An asparagine stood out from one helix of the immunity protein Imm1 from Nonomuraea, a polar side chain among leucine and phenylalanine neighbours. The starting design, a 65-residue minibinder, met this part of the target with the loop between its two helices. All structures were computed, and every statement about binding came from a prediction rather than a measurement.

Target sequence: MPELTADAAKTFITRLEQNFEDAGDWNVQPTLMLITVFAGQDPNTPGTLGVTPVFPSDWISDGQLVADALAAAGPPMLCPLVPEELQVVAVAVAYEAKVLEDPNFGKDARLLYCGLADGTLVGAGRVRGDEANVKTYAPDHPHDTTPAAVRRLAMAVLGGL

Starting binder: NKAIEIVEKEIKIAKKAQAKVLRKMQEAGSLPPFKKLAKEYEEKYKILATLLKIKKILEEIEKKQ

Predicted structure:
Amino acid sequence: MPELTADAAKTFITRLEQNFEDAGDWNVQPTLMLITVFAGQDPNTPGTLGVTPVFPSDWISDGQLVADALAAAGPPMLCPLVPEELQVVAVAVAYEAKVLEDPNFGKDARLLYCGLADGTLVGAGRVRGDEANVKTYAPDHPHDTTPAAVRRLAMAVLGGL
Amino acid sequence: NKAIEIVEKEIKIAKKAQAKVLRKMQEAGSLPPFKKLAKEYEEKYKILATLLKIKKILEEIEKKQ
Repeated sequence: MPELTADAAKTFITRLEQNFEDAGDWNVQPTLMLITVFAGQDPNTPGTLGVTPVFPSDWISDGQLVADALAAAGPPMLCPLVPEELQVVAVAVAYEAKVLEDPNFGKDARLLYCGLADGTLVGAGRVRGDEANVKTYAPDHPHDTTPAAVRRLAMAVLGGL
Repeated sequence: NKAIEIVEKEIKIAKKAQAKVLRKMQEAGSLPPFKKLAKEYEEKYKILATLLKIKKILEEIEKKQ
């Protein structure tokens, strides 16, 4: 099975972020998502990607830092939740954070990070009320704690395939 | 162990049911945050997650015997 490319992942994450924005909800729980295809499908063909969510009660406690919950997650927790007909091709998380840099200091932001098998991350960020910015990060990029945790988790889940 | 075998059979059934819902969601282009199809997925997901917990408990009991 071909690996999901950064370009295909970027297209999918752009749509996924827009869907979160269209829902319009803030102050919501973090969302852990397994990006999947049905066995035999090419993840880079449009329309083949789906999301298999992991419910918050199974991976994160109220008040727990997202990075800590991601660090505790792994293949033994996640792989049994995936039907045999599906294959995981990326791992993503959506969560909220406060902006710590001017000019948007103190504003809410929605962040999505999607980890690929080779350590590539595709990230989307939106300051509340603003437009989204979507970027691809190389496997050796020096990430902050949460995106680094997404990269580690994705490599663990996808490398066990 | 008959209890573990029964639970493993139920896990298979639950995974197949979950896969059917996930196919509907994929065909509909359904993405998080979910609406109607998410309720059906949530139902199937909770059944599978519960069965996995039950299996773990049964395996721990078997080890004590």

Each step edited the template, meaning the best binder so far.

Step 1 was L22F+Y41E. In the binder's first helix, L22 touched target T52, P83 and L86; in its second, Y41 lay against target P53 and F55 and hydrogen-bonded to the P53 backbone. In our computational screen, the pair was predicted to weaken binding greatly. F22 shifted toward target F38, E41 only grazed the surface, and binder P32 lost its hydrogen bond to the target asparagine, N19. Glutamate probably suited the nonpolar patch poorly, though either edit could have been responsible.

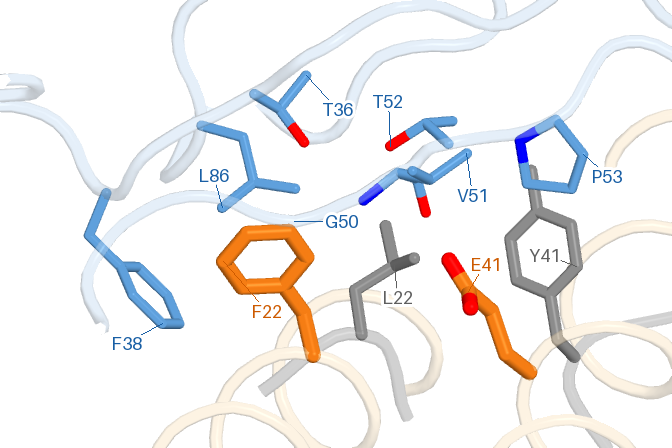
L22F+Y41E near target F38, P53 and L86, with old side chains gray, new ones orange and target residues blue. Each close-up shows one of several predicted models, with close polar atoms joined by dashes; the text goes by what most predictions agree on, which may be fewer bonds.

Step 2 was P32L+L52M. The loop's P32 nestled among target L16, F20, M33 and V51, its backbone bonded to N19, while second-helix L52 touched target P80. The predicted effect was much weaker binding. The binder could not be placed reliably, perhaps because the loop needed proline's rigid ring.

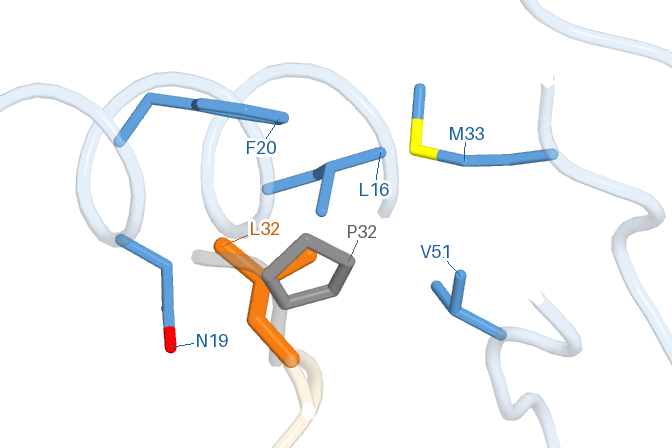
P32L among target L16, N19, F20, M33 and V51.

Step 3 was L31V+E42S+L48I. The loop's L31 contacted target F12, R15 and L16, and its backbone also bonded to N19. On the second helix, E42 touched target F55 and L48 touched target L81. Compared with the template, the variant showed a large loss of predicted affinity. No dependable pose emerged; valine may have been too short to fill leucine's place.

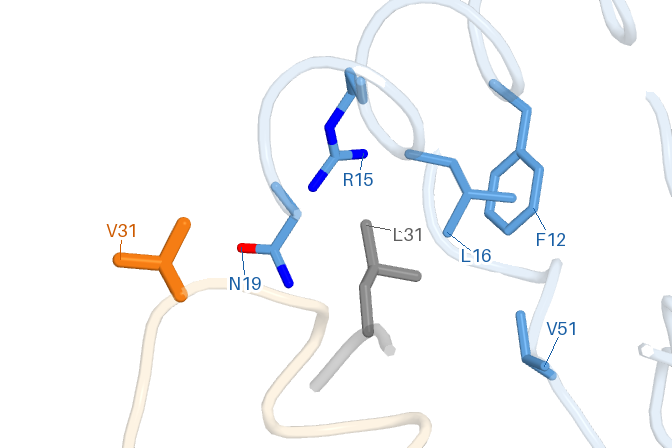
L31V laid onto the template's pose, beside target F12, R15, L16 and N19.

Step 4, K15M+K16R+L31W, changed that leucine and two first-helix lysines. K15 bonded to the target's P80 backbone and touched P83, while K16 grazed target E85. The thing to know is that the modelled interaction became far weaker. Placement was uncertain, and a crowded tryptophan or the removal of K15's hydrogen bond could have explained it.

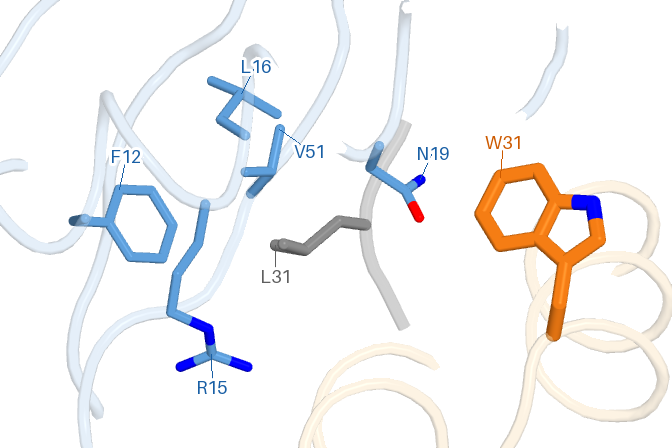
L31W laid onto the template's pose, beside target F12, R15, L16 and N19.

Step 5, P32G+K53R, replaced the proline beside target F20 and a second-helix lysine that scarcely reached target D58. For binding, the pair was predicted to be detrimental. R53 formed a salt bridge with D58, but G32 held no lasting contact, and binder P33 and F34 let go of target A23 and P53. Glycine's flexibility seemed to loosen its neighbours too.

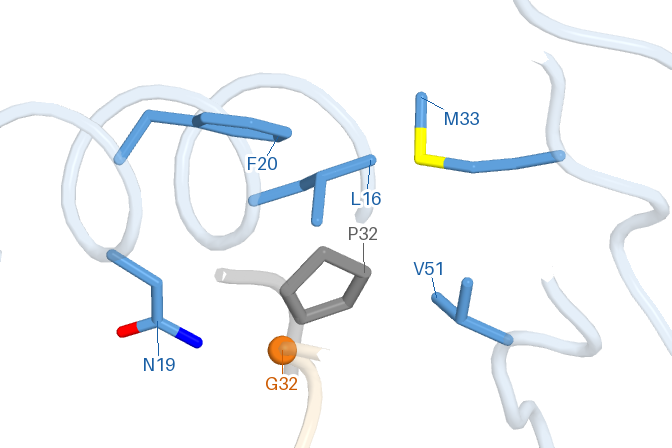
P32G beside target L16, N19, F20 and M33.

Step 6 was L22A+Q26E+P32G. Besides L22 and P32, with their nonpolar contacts, it changed first-helix Q26, which touched target F38 and T48 and hydrogen-bonded to Q41. The screen predicted much weaker binding. The complex had no trustworthy arrangement, plausibly because both helix and loop had lost packing surface.

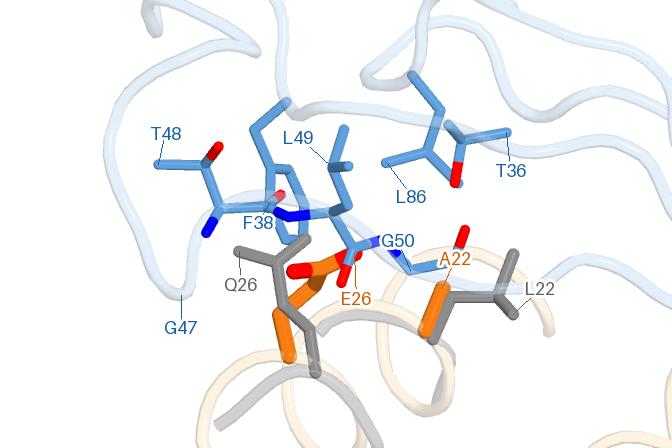
L22A+Q26E near target F38, T48 and L86.

Step 7, L31A+L48M, altered the leucines facing target L16 and L81. The expected effect was that binding got weaker. M48 still reached L81, but A31 touched only target N19, and binder P32 lost its backbone bond there. This suggested that leucine's bulk helped seat the loop.

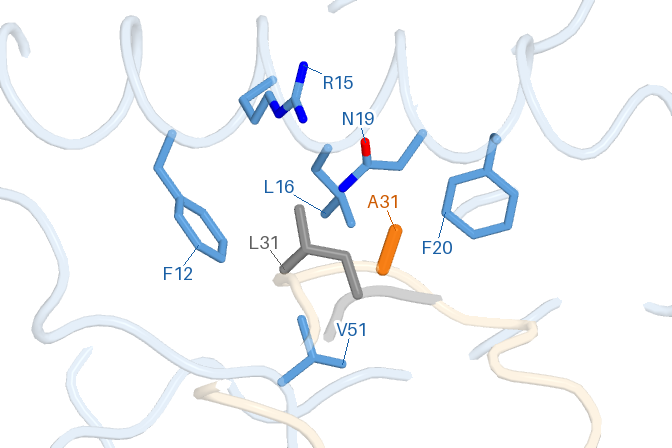
L31A beside target F12, R15, L16 and N19.

Step 8 was Q26A+F34L+Y41W. Q26 had bonded to target Q41, while the loop's F34 and the helical Y41 both rested on target P53. Relative to the template, computed affinity fell sharply. With no reliable pose, the contacts could not show which edit mattered.

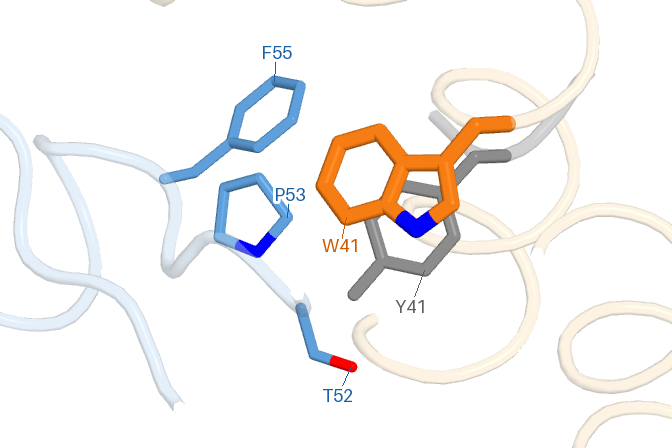
Y41W beside target T52, P53 and F55.

Step 9 was A19N+R23F, on the first helix, where A19 touched target P83 and E85 and R23 touched target F38. The point to note is that the predicted interaction stayed about the same, and the template was kept. The new asparagine retained target P83, F23 spread across target F38, P83, E85 and L86, and binder Q26 gained hydrogen bonds to target T36. Losses may have offset this: binder K15 and Q18 left target P83, and Y41 lost its hydrogen bond.

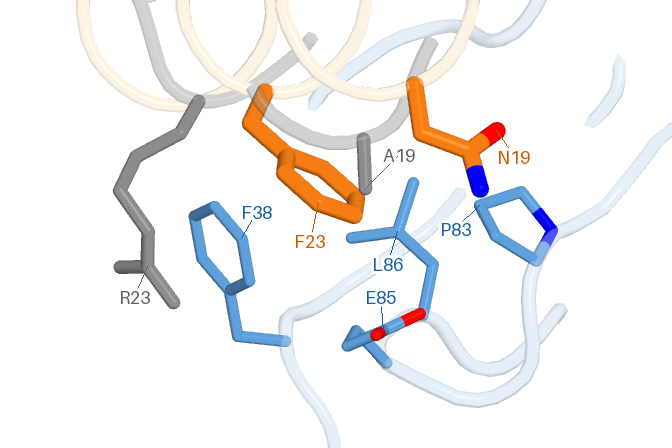
A19N+R23F near target F38, P83, E85 and L86.

Step 10, L31E+K53Y, changed the leucine against target F12 and L16 and the lysine near target D58. For predicted binding, it was severely detrimental. The binder found no definite position, probably because a carboxylate was costly to bury among nonpolar side chains.

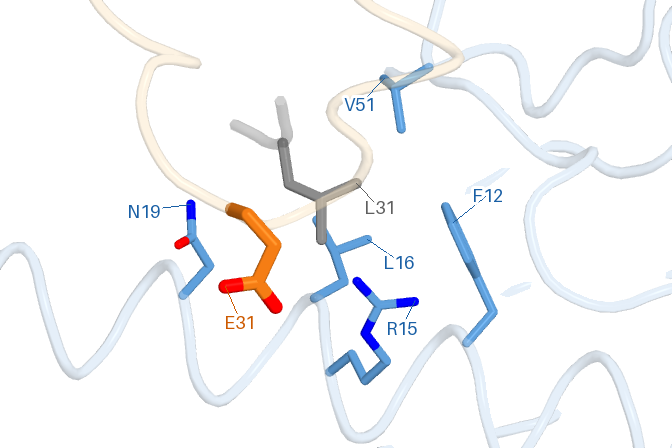
L31E laid onto the template's pose, beside target F12, R15 and L16.

Step 11, K15W+K16F+P32W, replaced the lysines near target P80 and E85 and the proline against target M33 and V51. In the screen, these edits were predicted to weaken binding drastically. No convincing complex formed; tryptophan was possibly too large for proline's niche.

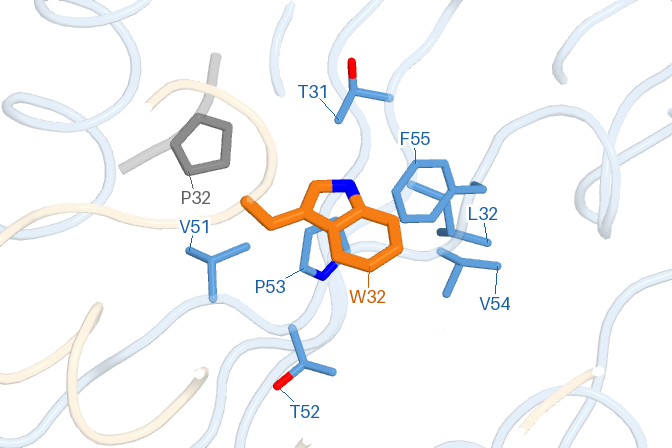
P32W laid onto the template's pose, near target V51, P53 and F55.

Step 12 was Y45N+L48Y. Second-helix Y45 lay against target V54, F55, D58 and L81, hydrogen-bonding to D58 and the F55 backbone, and binder L48 shared L81. The predicted result was far weaker binding. The pose was unresolved, but asparagine presumably could match neither tyrosine's surface nor its reach.

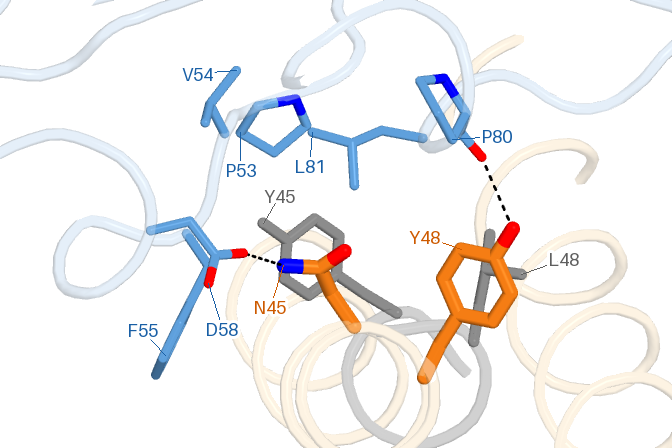
Y45N+L48Y near target V54, F55, D58 and L81.

Step 13, K16M+Y45R, changed the same tyrosine and the lysine skimming target E85. Against the template, this binder showed a steep drop in expected affinity. It could not be positioned with confidence, hinting that a positive charge near target D58 was no substitute for the aromatic ring.

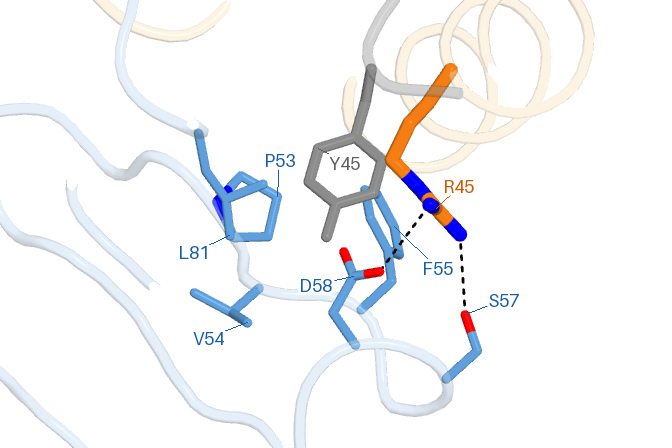
Y45R near target V54, F55, D58 and L81.

Step 14 was Q18I+Y41W. First-helix Q18 touched target P83, and Y41 covered target P53 and F55. The thing to know is that the pair strengthened the modelled interaction and became the template. I18 kept P83, W41 rested on P53 without the hydrogen bond, and binder K46 reached target F55. More hydrophobic cover for the target's prolines may have helped, though neither edit was isolated. Y41W had also been in step 8, so that loss probably involved its companions.

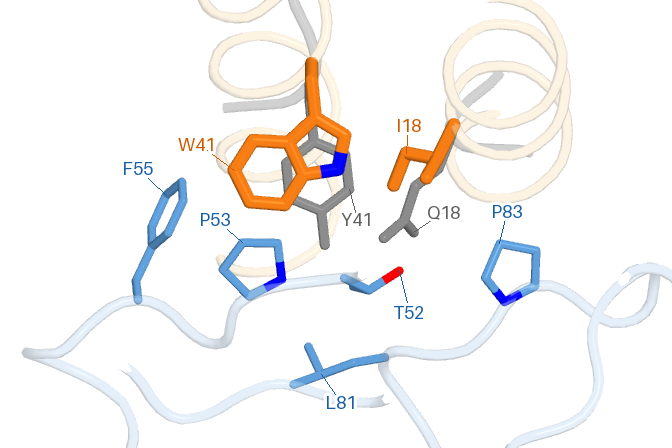
Q18I+Y41W near target P53, F55 and P83.

Step 15, I18F+P32T, edited the isoleucine on target P83 and the proline among target L16, F20, M33 and V51. For binding, the pair was computed to be highly detrimental. F18 added target T52, but T32 touched only target N19, and binder P33 lost target F20. The emptied proline niche was the likelier cause.

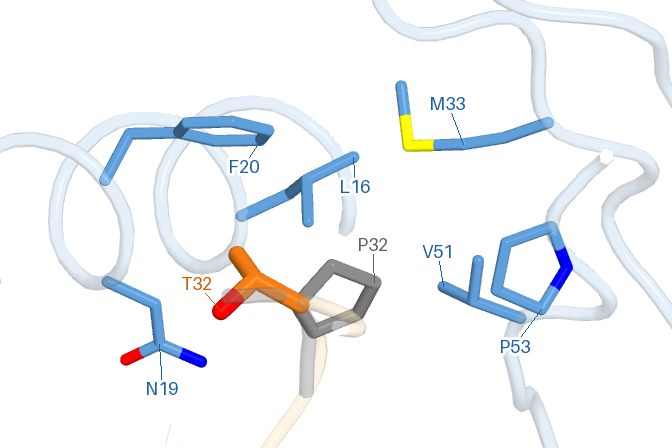
P32T beside target L16, N19, F20 and V51.

Step 16 was G29D+W41V. The loop's G29 bonded through its backbone to target R15, and W41 lay on target P53. Our screen predicted weaker binding. D29 made a salt bridge with R15, while V41 had no persistent contact. As in step 1, position 41 appeared to need a large ring, although losing glycine could also have strained the loop.

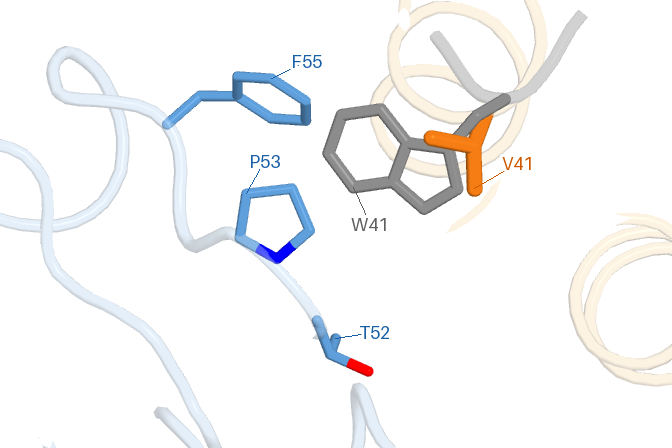
W41V beside target T52, P53 and F55.

Step 17, L31Q+L48Y+L52M, replaced the loop leucine at target F12 and L16 and the helical leucines over target P80 and L81. The modelled effect was that binding got much weaker. The binder shifted: Q31 bonded to the target's R15 backbone and touched N19, Y48 and M52 disengaged, and binder K15 lost its hydrogen bonds. New polar contacts apparently could not repay the lost hydrophobic packing.

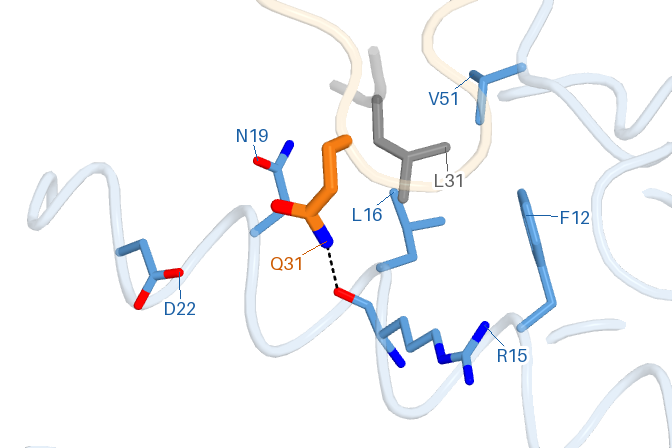
L31Q beside target F12, R15, L16 and N19.

Step 18 was I18Y+E43V+K46E. I18 touched target P83; on the second helix, E43 had no regular partner and K46 touched target F55. Compared with the template, this binder gained predicted affinity and took its place. Y18 spanned target T52 and P83, binder L22 regained P83, E46 stayed on F55, and V43 remained free of the target. The broader ring may have helped, its benefit perhaps masked by P32T when phenylalanine was tried in step 15, but the other edits could have contributed.

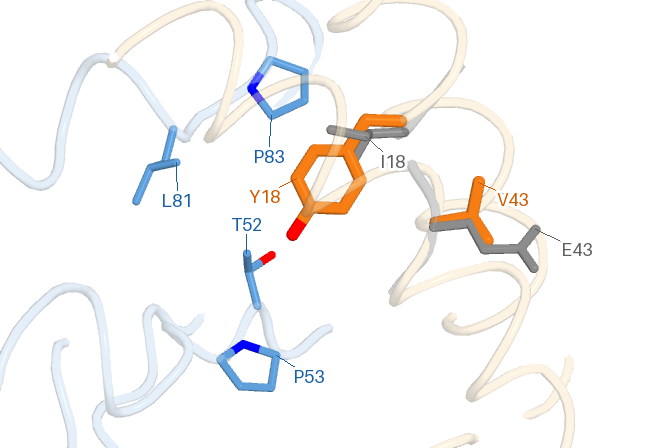
I18Y+E43V, with target T52, P53, L81 and P83.

Step 19 was L31R+L48K+K53V. The leucines faced target L16 and L81, and in this template K53 formed a salt bridge with target D58. The point to note is that the computed interaction weakened greatly. No credible pose remained, probably because charges entered nonpolar sites as the salt bridge was removed.

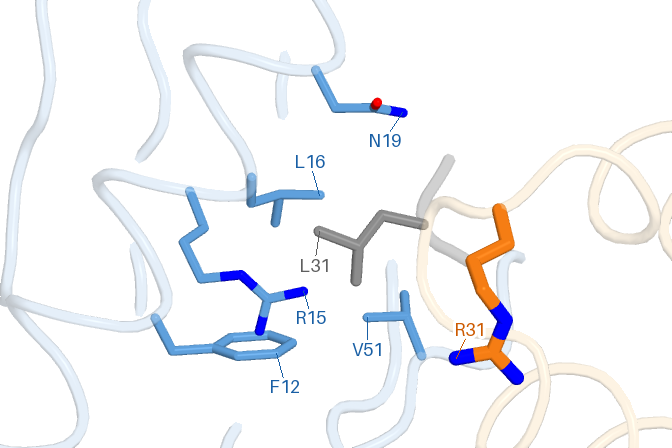
L31R laid onto the template's pose, beside target F12, R15 and L16.

The best design came from step 18 and carried Q18Y+Y41W+E43V+K46E relative to the start. It was predicted to bind far better than the starting binder, with a confidently modelled interface.

Final binder: NKAIEIVEKEIKIAKKAYAKVLRKMQEAGSLPPFKKLAKEWEVKYEILATLLKIKKILEEIEKKQ

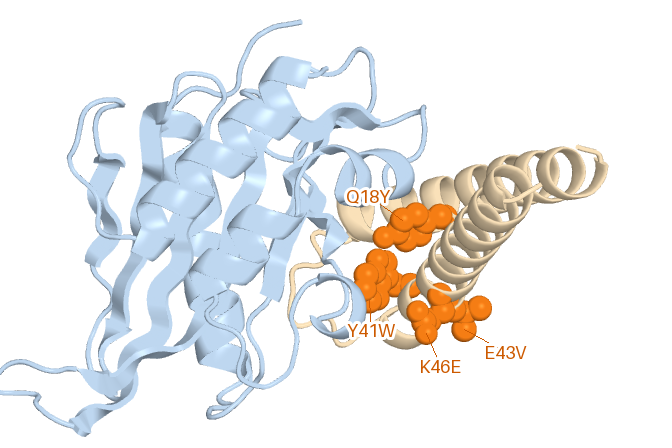
The final complex, with the target pale blue, the binder pale orange and side chains that differ from the start as orange spheres.

The predictions favored a binder loop with leucine at 31 and proline at 32, their side chains against the nonpolar surface around target L16 and their backbones bonded to target N19. Every variant that changed either fared worse, though always alongside other edits. They also favored keeping binder Y45 against target F55 and D58, leucines at 48 and 52 over target P80 and L81, and K15, L22 and Q26 along the first helix. The best design set large aromatics at binder positions 18 and 41 against target P83 and P53, while 19 and 23 tolerated the edits tried. The predictions argued against shrinking, enlarging or charging the loop's anchors, removing the rings at 41 or 45, and trading hydrophobic packing for a new salt bridge.